# Fitting an antibody to an ArsR family regulator

How does a binder grip a surface that is both charged and greasy? This site, on an ArsR family transcriptional regulator from the TACK group, sets arginines and acidic residues beside methionines and leucines. Covering nonpolar side chains is generally favorable, but burying a charge is costly unless something replaces its water.

Every structure and outcome here is computed, and none has been confirmed by experiment.

The target, possibly one domain of the protein: MGFLAQWMPVPLEEIIVDLLRRRGGVVKDRELLTMLKAMLGDVSQRELIKALLKLELHDVVRVSNIKKNLRSVTLVKQEGG

The starting antibody Fv: VH: QVQLQESGPGLVEPSGTLSLTCAVSGGSSISGNWWTWVRQTPGTGLEWIGEIQRSGFTFYNPSLKSRVTISVDKSKNQFSLKLSSVIAADTAAYYCARWLLLPMALDYWGQGTLVTVSS VL: DIQMTQSPSSLSASVGDRVSITCRASQNINNYLNWYQQKPGKAPKLLINAANNRQSGVPSRVSGSGSGTDFTLTISSLQSEDFATYYCQQSLRLPLTFGQGTKVEIK

Predicted starting complex, target first:
Amino acid sequence: MGFLAQWMPVPLEEIIVDLLRRRGGVVKDRELLTMLKAMLGDVSQRELIKALLKLELHDVVRVSNIKKNLRSVTLVKQEGG
Amino acid sequence: QVQLQESGPGLVEPSGTLSLTCAVSGGSSISGNWWTWVRQTPGTGLEWIGEIQRSGFTFYNPSLKSRVTISVDKSKNQFSLKLSSVIAADTAAYYCARWLLLPMALDYWGQGTLVTVSS
Amino acid sequence: DIQMTQSPSSLSASVGDRVSITCRASQNINNYLNWYQQKPGKAPKLLINAANNRQSGVPSRVSGSGSGTDFTLTISSLQSEDFATYYCQQSLRLPLTFGQGTKVEIK
């Protein structure tokens, strides 16, 4: 428990994955940003995009354009099979 | 460190509203926490009711979604459960608990409170 | 919803016995499986997260194993304080779901 208490803050990427799981694996980026701002405060669109790019690079999510300035973020079920 | 305590009426009339409050003390807020209600009966066992983030976002068990509301009062460091239109099957021990993303578990639980639905 | 099935529903054993409780998920949950202990009149207590990670204060005689759909909680040498009901719980998807419980009674 000491490891989790004060030494390792929860990374934004892990919070995004948790929210995706809670929403059934697919969330629009606008909704995701709204939730993150309410939960964490100063989360910018730039920070969200950076985290999503990292997650996509590691095959954790897939980001698809729906229309201009609206994207769908889909959890890839690599760990869940 | 973190302590949770349920409070509320132990008896509710059929078709009424079950209303409980969980007081949270002793802990610091960390990101990723979800504040959770779980109930337990001999017939259904442990059943996750739903959860709320300190910011107000909620998720509910689809089986109860039409009747359940969870809310948070930041100023009192409390969260609450309302279950409307109760029936005898809603008689249960009700627990509040903390969900942590790391380790993805309910790590602290309140002592529980029995709520009986009876005319 | 992911259904969790525990076996057996109850067991009786003597102090010193090795006991095992199994938990089966209706679909692959990788290692997103927790174990809780509940004594009469008390709330459940988290014992193990992520299938095999023992919580602080949990004695080494209590261990978890498995992945995918089949999981086991083992108490290698049962002690009197191990009399309780044990629940598994999947943490992969909402709604969170629990096994129906296994009551361990000491002879």

H: and L: mark the binder's heavy and light chains, and unprefixed residues belong to the target. Numbering is sequential along each chain.

At the start, Arg22 forms a salt bridge with H:Glu51 and touches H:Trp34, H:Phe59 and L:Leu94. H:Trp34 hydrogen bonds to Asp18, and L:Tyr32 to Arg21. Each design is made from, and compared with, the best so far, called the parent.

## Design 1

If H:Gln53 to Thr and H:Phe59 to Ser were the only changes, would predicted binding stay the same? No, it would decrease.

In the parent, the glutamine touches Met39 and the phenylalanine lies against Arg22 and Arg23. The variant has no reliable pose, but both shorter side chains may fall short of these partners.

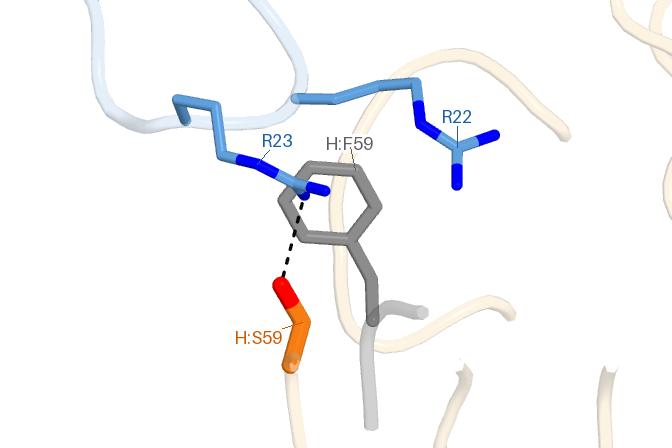
H:Phe59 to Ser near Arg22 and Arg23, with the old side chain gray, the new one orange and target residues blue. Dashes in these pictures mark polar contacts in a single prediction; a bond that most other predictions lack is treated as absent in the text.

## Design 2

Consider H:Trp99 to Glu with H:Met104 to Tyr. Does the pair raise, lower or preserve predicted binding? It lowers it.

The original residues graze Arg22 and Arg21, respectively. An acid near arginine looks attractive, but the variant cannot be placed with confidence, so nothing supports a new salt bridge.

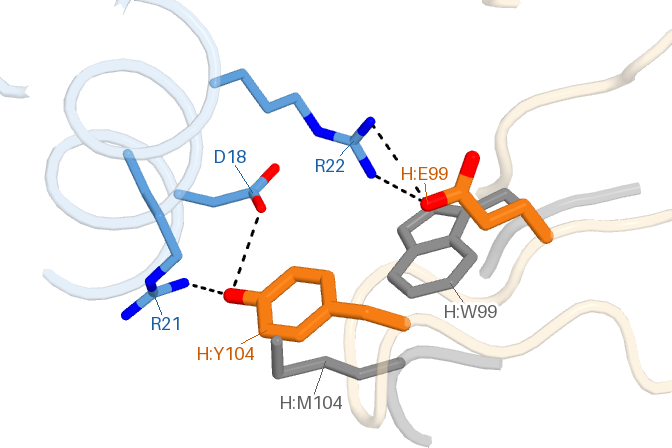
H:Trp99 to Glu and H:Met104 to Tyr, with Asp18, Arg21 and Arg22.

## Design 3

Do H:Glu51 to Tyr and L:Leu92 to Glu make a weaker binder? Yes, it is predicted to be weaker.

Neutral tyrosine cannot keep the salt bridge to Arg22, a plausible cost. However, the leucine that brushes Arg21 changes too, and no dependable pose emerges.

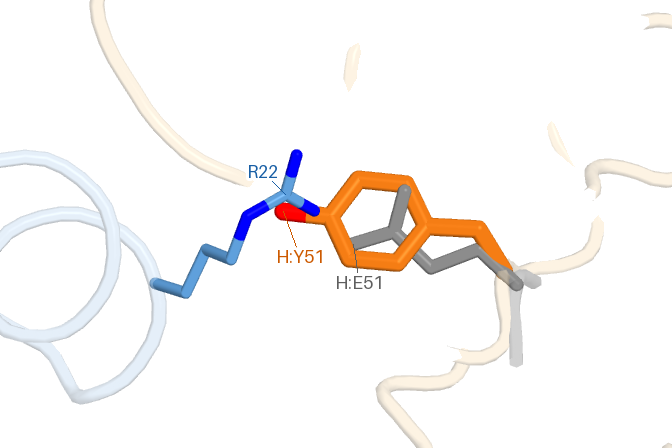
H:Glu51 to Tyr beside Arg22, laid onto the parent's pose.

## Design 4

Would predicted binding hold steady with H:Ser31 to Lys, H:Phe59 to Glu and H:Leu101 to Arg? No, it would fall.

The serine only skims Leu40, but the phenylalanine covers two arginines, and the leucine rests on Val10, Glu14, Ile15 and Asp18. The new arrangement is uncertain, though charges may be poor replacements for that packing.

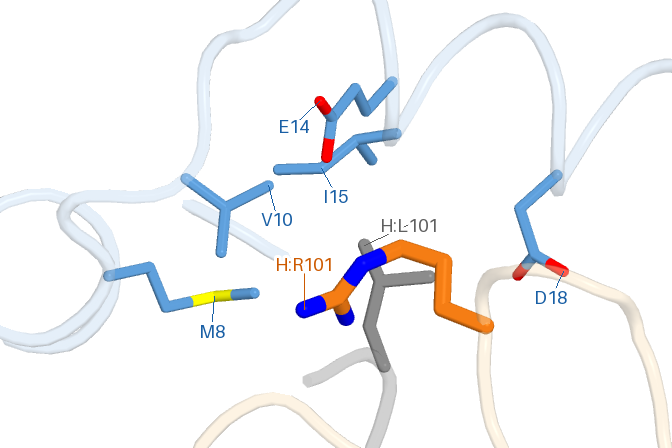
H:Leu101 to Arg among Met8, Val10, Glu14, Ile15 and Asp18.

## Design 5

Take H:Pro103 to Gly alone. Does modelled binding rise, fall or hold? It falls.

The proline has no consistent target contact and the variant no settled pose, so contacts offer no explanation. Flexible glycine may loosen the third heavy-chain binding loop.

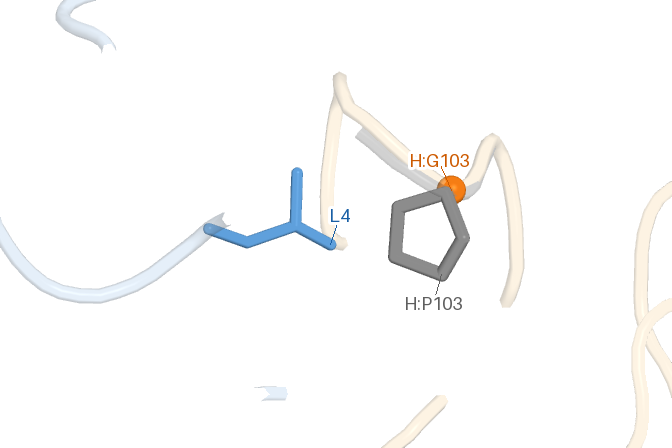
H:Pro103 to Gly with Leu4, overlaid on the parent's pose.

## Design 6

Do H:Phe59 to Trp and L:Asn30 to Tyr weaken binding? Yes, according to the prediction.

Both enlarge residues that already touch the target, the first at Arg22 and Arg23, the second at Gly80. Crowding is possible, though there is no trustworthy pose to show it.

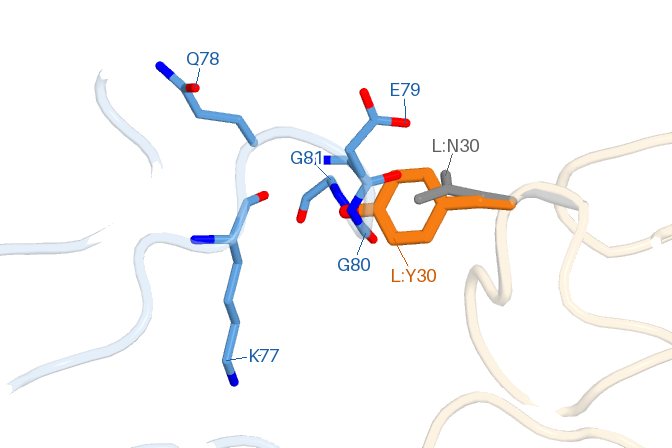
L:Asn30 to Tyr beside Lys77 through Gly81, laid onto the parent's pose.

## Design 7

If only H:Ser55 to Ile and L:Asn28 to Phe were introduced, would computed binding be unchanged? No, it would decrease.

The serine sits against Ala38 and Met39, while the asparagine brushes Gly80 and Gly81. Larger, greasier groups may not fit, but their placement is unresolved. The starting antibody is still the parent.

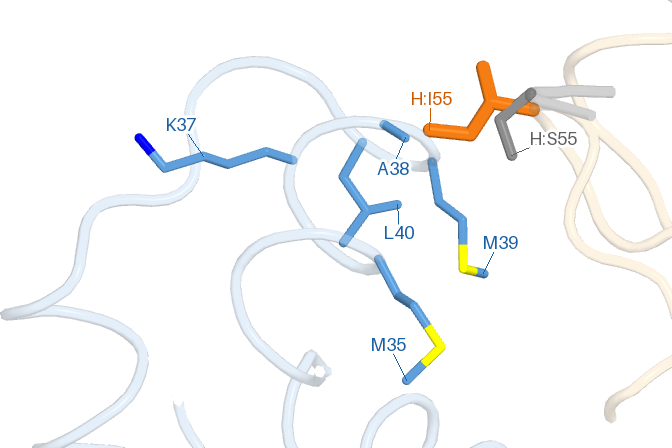
H:Ser55 to Ile near Met35, Ala38 and Met39, overlaid on the parent's pose.

## Design 8

Consider H:Phe57 to Ile with H:Leu101 to Ile. Do they raise, lower or preserve predicted binding? They raise it, and both carry forward.

The pose shifts. H:Ile57 keeps Met35 and trades Ala38 for Met39. H:Ile101 keeps Val10, Ile15 and Asp18, while H:Leu102 takes over the contact with Glu14. Branched aliphatic groups may nest better against these largely nonpolar patches, though neither substitution is tested alone.

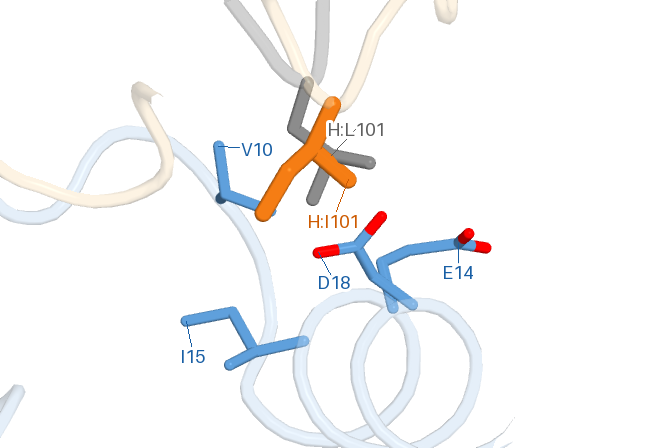
H:Leu101 to Ile with Val10, Glu14, Ile15 and Asp18.

## Design 9

Do H:Ser31 to Val and H:Trp99 to Phe make a weaker binder? No, a stronger one is predicted, and it becomes the parent.

Where serine only skims Leu40, valine meets Met8, Ile15 and Leu40, a nonpolar cluster that matches its chemistry. Phenylalanine settles against Arg22, which the bulkier tryptophan merely grazes. Either gain may outweigh H:Leu102 leaving Glu14.

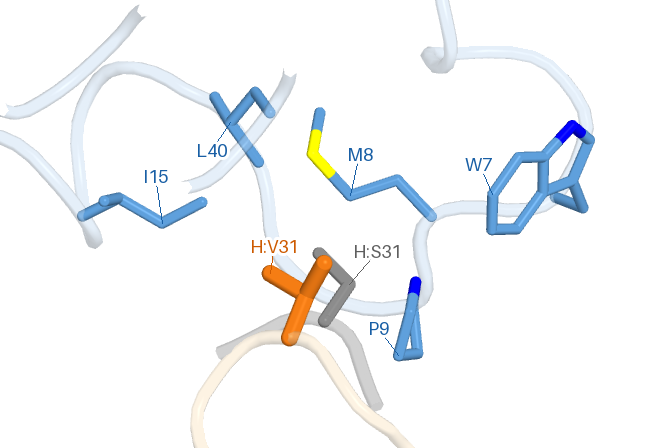
H:Ser31 to Val near Met8, Ile15 and Leu40.

## Design 10

Would predicted binding stay level with H:Glu51 to Tyr, L:Gln27 to Tyr and L:Leu92 to Tyr? No, it would drop sharply.

In the parent, the glutamine has no steady partner and the leucine hardly reaches Arg21. No reliable pose results. As in design 3, losing the Arg22 salt bridge is the natural suspect, although both designs also replace L:Leu92.

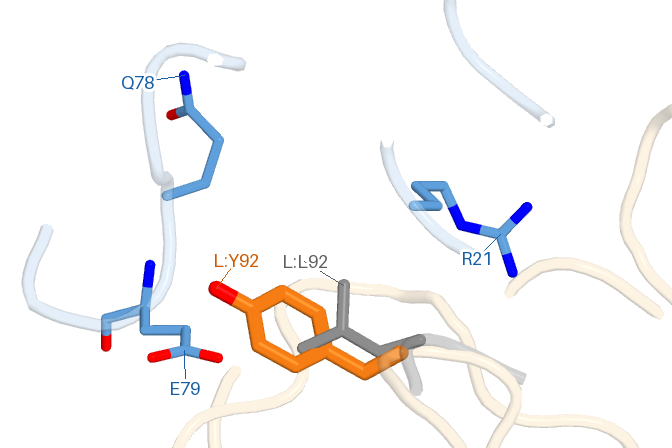
L:Leu92 to Tyr with Arg21, Gln78 and Glu79, laid onto the parent's pose.

## Design 11

Take H:Met104 to Gln. Does it raise, lower or preserve modelled binding? It raises it, and the glutamine stays.

Methionine simply leans on Arg21. Glutamine has similar reach, but its amide both donates and accepts hydrogen bonds, and here it bonds to Asp18 and Arg21. The pose shifts, and H:Leu102 regains Glu14. This lone substitution earns the credit, probably because one neutral group satisfies two opposite charges.

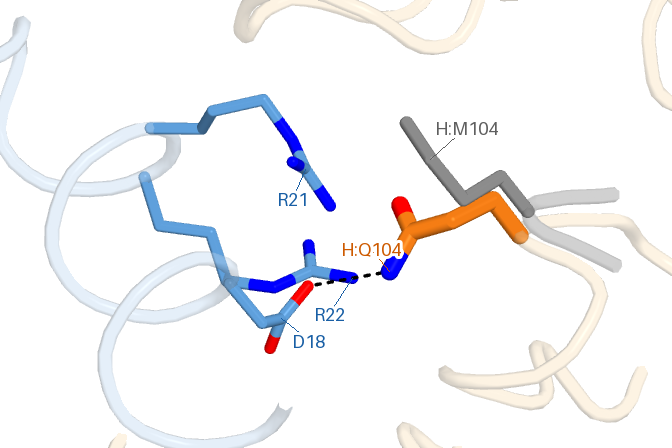
H:Met104 to Gln with Asp18, Arg21 and Arg22.

## Design 12

Do L:Arg54 to Leu and L:Arg93 to Phe weaken the binder? No, predicted binding strengthens, and both are kept.

L:Arg93 puts a positive charge near Lys77. Phenylalanine removes that likely repulsion and lies against Arg21 and Gly24, while H:Gln104 and L:Leu92 also close in on Arg21. Neither L:Arg54 nor its replacement holds a target contact, but an indirect contribution remains possible.

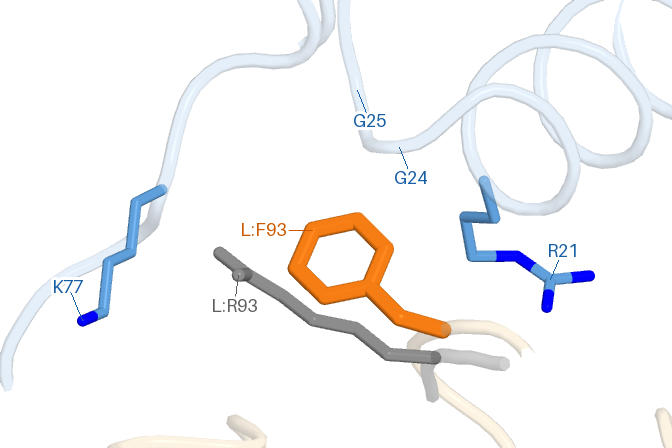
L:Arg93 to Phe with Arg21, Gly24, Gly25 and Lys77.

## Design 13

If H:Val31 to Trp, H:Ile57 to Val and L:Phe93 to Asn were the only differences, would predicted binding remain the same? No, it would decrease greatly.

Three nonpolar contacts change at once, and the resulting pose is uncertain. Tryptophan may crowd Leu40, valine may underfill the space by Met35 and Met39, and asparagine offers no ring to Arg21.

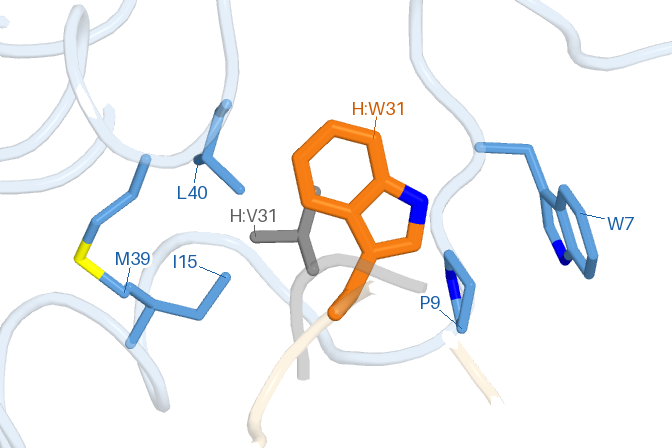
H:Val31 to Trp near Ile15, Met39 and Leu40.

## Design 14

Consider H:Ile30 to Val with L:Leu94 to His. Does computed binding rise, fall or hold? It falls steeply.

The isoleucine only brushes Gln6, whereas the leucine helps enclose Arg22. A polar ring may disturb that enclosure, but without a dependable pose the cause stays open.

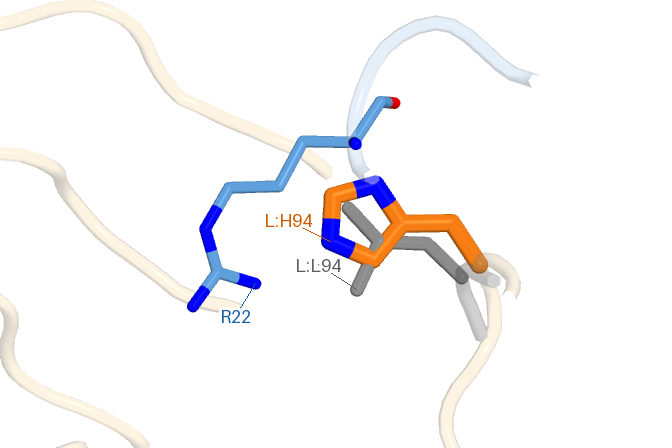
L:Leu94 to His beside Arg22, overlaid on the parent's pose.

## Design 15

Do L:Asn28 to Tyr and L:Phe93 to Ala make a weaker binder? Yes, weaker binding is expected.

Tyrosine firms up a faint contact with Gln78, but alanine gives up Arg21 and Gly24, and H:Gln104 loses its packing against Arg21. The gain on the target's tail apparently cannot repay those losses.

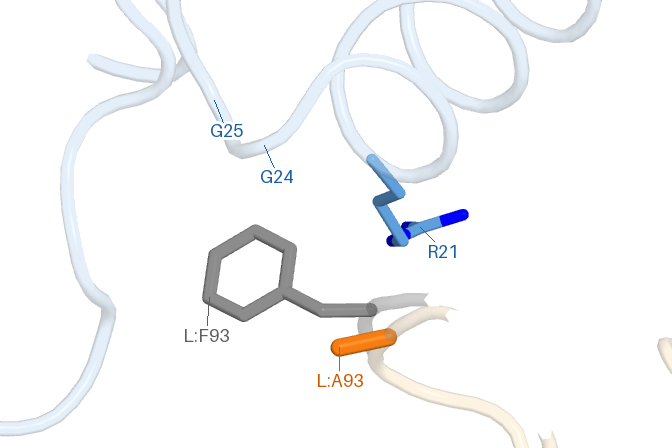
L:Phe93 to Ala with Arg21, Gly24 and Gly25.

## Design 16

Would predicted binding be unchanged by H:Leu100 to Met and L:Leu94 to Phe? No, it would be far weaker.

Neither H:Leu100 nor the methionine steadily touches the target. The new ring reaches Arg21 as well as Arg22, and H:Ile101 gains Ile15. Yet H:Phe99 leaves Arg22, and both H:Gln104 and L:Phe93 lose packing against Arg21. The ring may be gaining contact at its neighbors' expense.

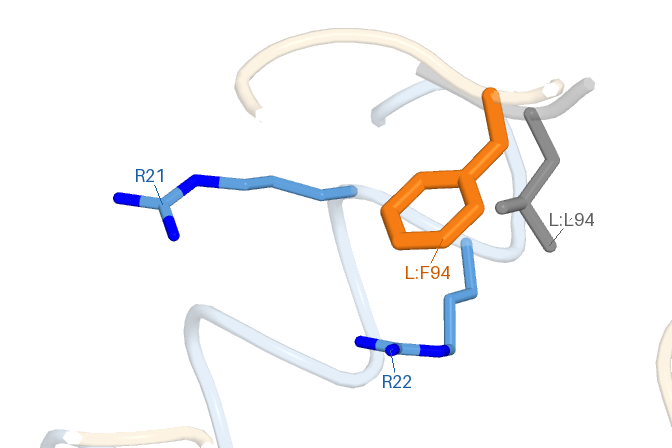
L:Leu94 to Phe beside Arg21 and Arg22.

## Design 17

Take H:Gly27 to Glu, L:Tyr32 to Thr and L:Leu94 to Tyr. Do they raise, lower or preserve predicted binding? They lower it greatly.

L:Tyr94 touches Arg21 and Arg22 and hydrogen bonds to the latter. However, packing on Arg21 disappears at L:Thr32, L:Phe93 and H:Gln104, which also loses its bond to Asp18. The glutamate drops a faint contact with Met1. One new hydrogen bond seems a poor trade for this network.

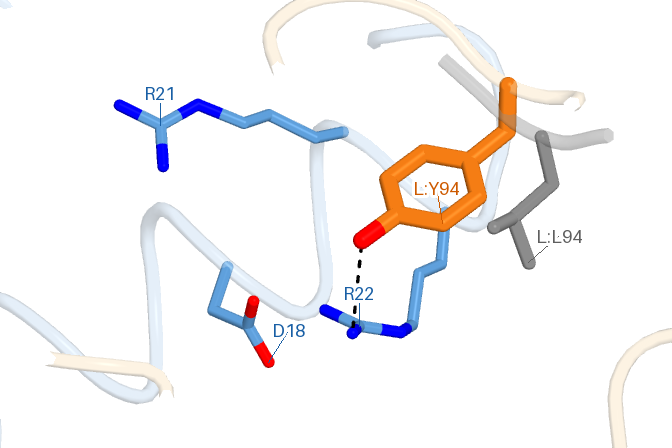
L:Leu94 to Tyr with Asp18, Arg21 and Arg22.

## Design 18

Do H:Ser29 to Met, H:Ile30 to Ser and H:Pro103 to Leu weaken the binder? No, it is predicted to be stronger, and all three are kept.

Contacts do not explain this: none of the new residues steadily touches the target, and H:Leu102 loses Glu14. Loop shape may matter. If so, design 5 may reflect glycine's flexibility more than a need for proline.

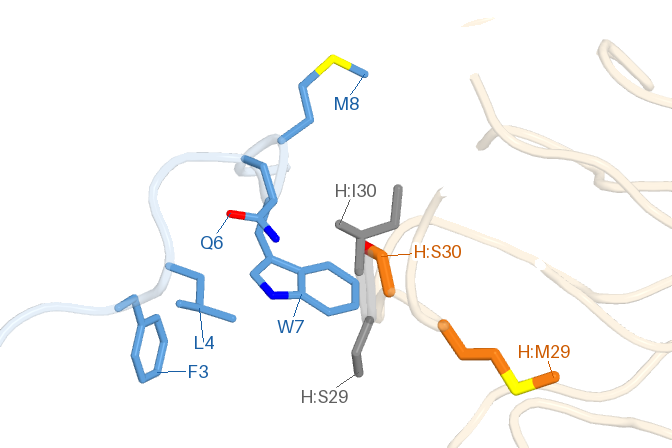
H:Ser29 to Met and H:Ile30 to Ser, with Phe3, Leu4, Gln6, Trp7 and Met8.

## The resulting antibody

Design 18 is the best overall, with a confidently modelled interface and far better predicted binding than the start. It combines the substitutions from designs 8, 9, 11, 12 and 18.

Its sequence: VH: QVQLQESGPGLVEPSGTLSLTCAVSGGSMSVGNWWTWVRQTPGTGLEWIGEIQRSGITFYNPSLKSRVTISVDKSKNQFSLKLSSVIAADTAAYYCARFLILLQALDYWGQGTLVTVSS VL: DIQMTQSPSSLSASVGDRVSITCRASQNINNYLNWYQQKPGKAPKLLINAANNLQSGVPSRVSGSGSGTDFTLTISSLQSEDFATYYCQQSLFLPLTFGQGTKVEIK

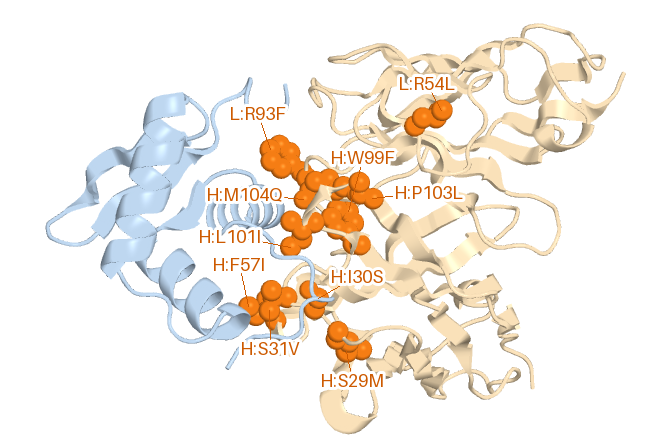
The final complex, with the target pale blue, the binder pale orange and side chains that differ from the start as orange spheres.

## What does this target want?

The predictions favor a close fit around Asp18, Arg21 and Arg22. Arg22 takes an acid at H:Glu51, surrounded by the rings of H:Trp34, H:Phe59 and H:Phe99 and the aliphatic L:Leu94. Asp18 and Arg21 take neutral hydrogen-bonding partners: H:Trp34 for the first, L:Tyr32 for the second and H:Gln104 for both. That glutamine is the only gain traced to a single substitution. Nonpolar L:Leu92 and L:Phe93 cover Arg21, and H:Ile101 rests against Asp18.

Nearby, the predictions favor compact, branched side chains, with H:Val31 and H:Ile57 covering Met35, Met39 and Leu40. At the edge, the amides of L:Asn30 and L:Asn31 bond to the backbone of Lys77 and Gly80.

The changes to avoid, judging from designs with several substitutions, are losing the acid at H:Glu51, replacing H:Phe59, removing the ring of L:Phe93 and putting a ring in place of L:Leu94. Glycine in place of H:Pro103 is unfavorable on its own. Here, preserving the network around the arginines appears to matter more for predicted binding than adding another contact.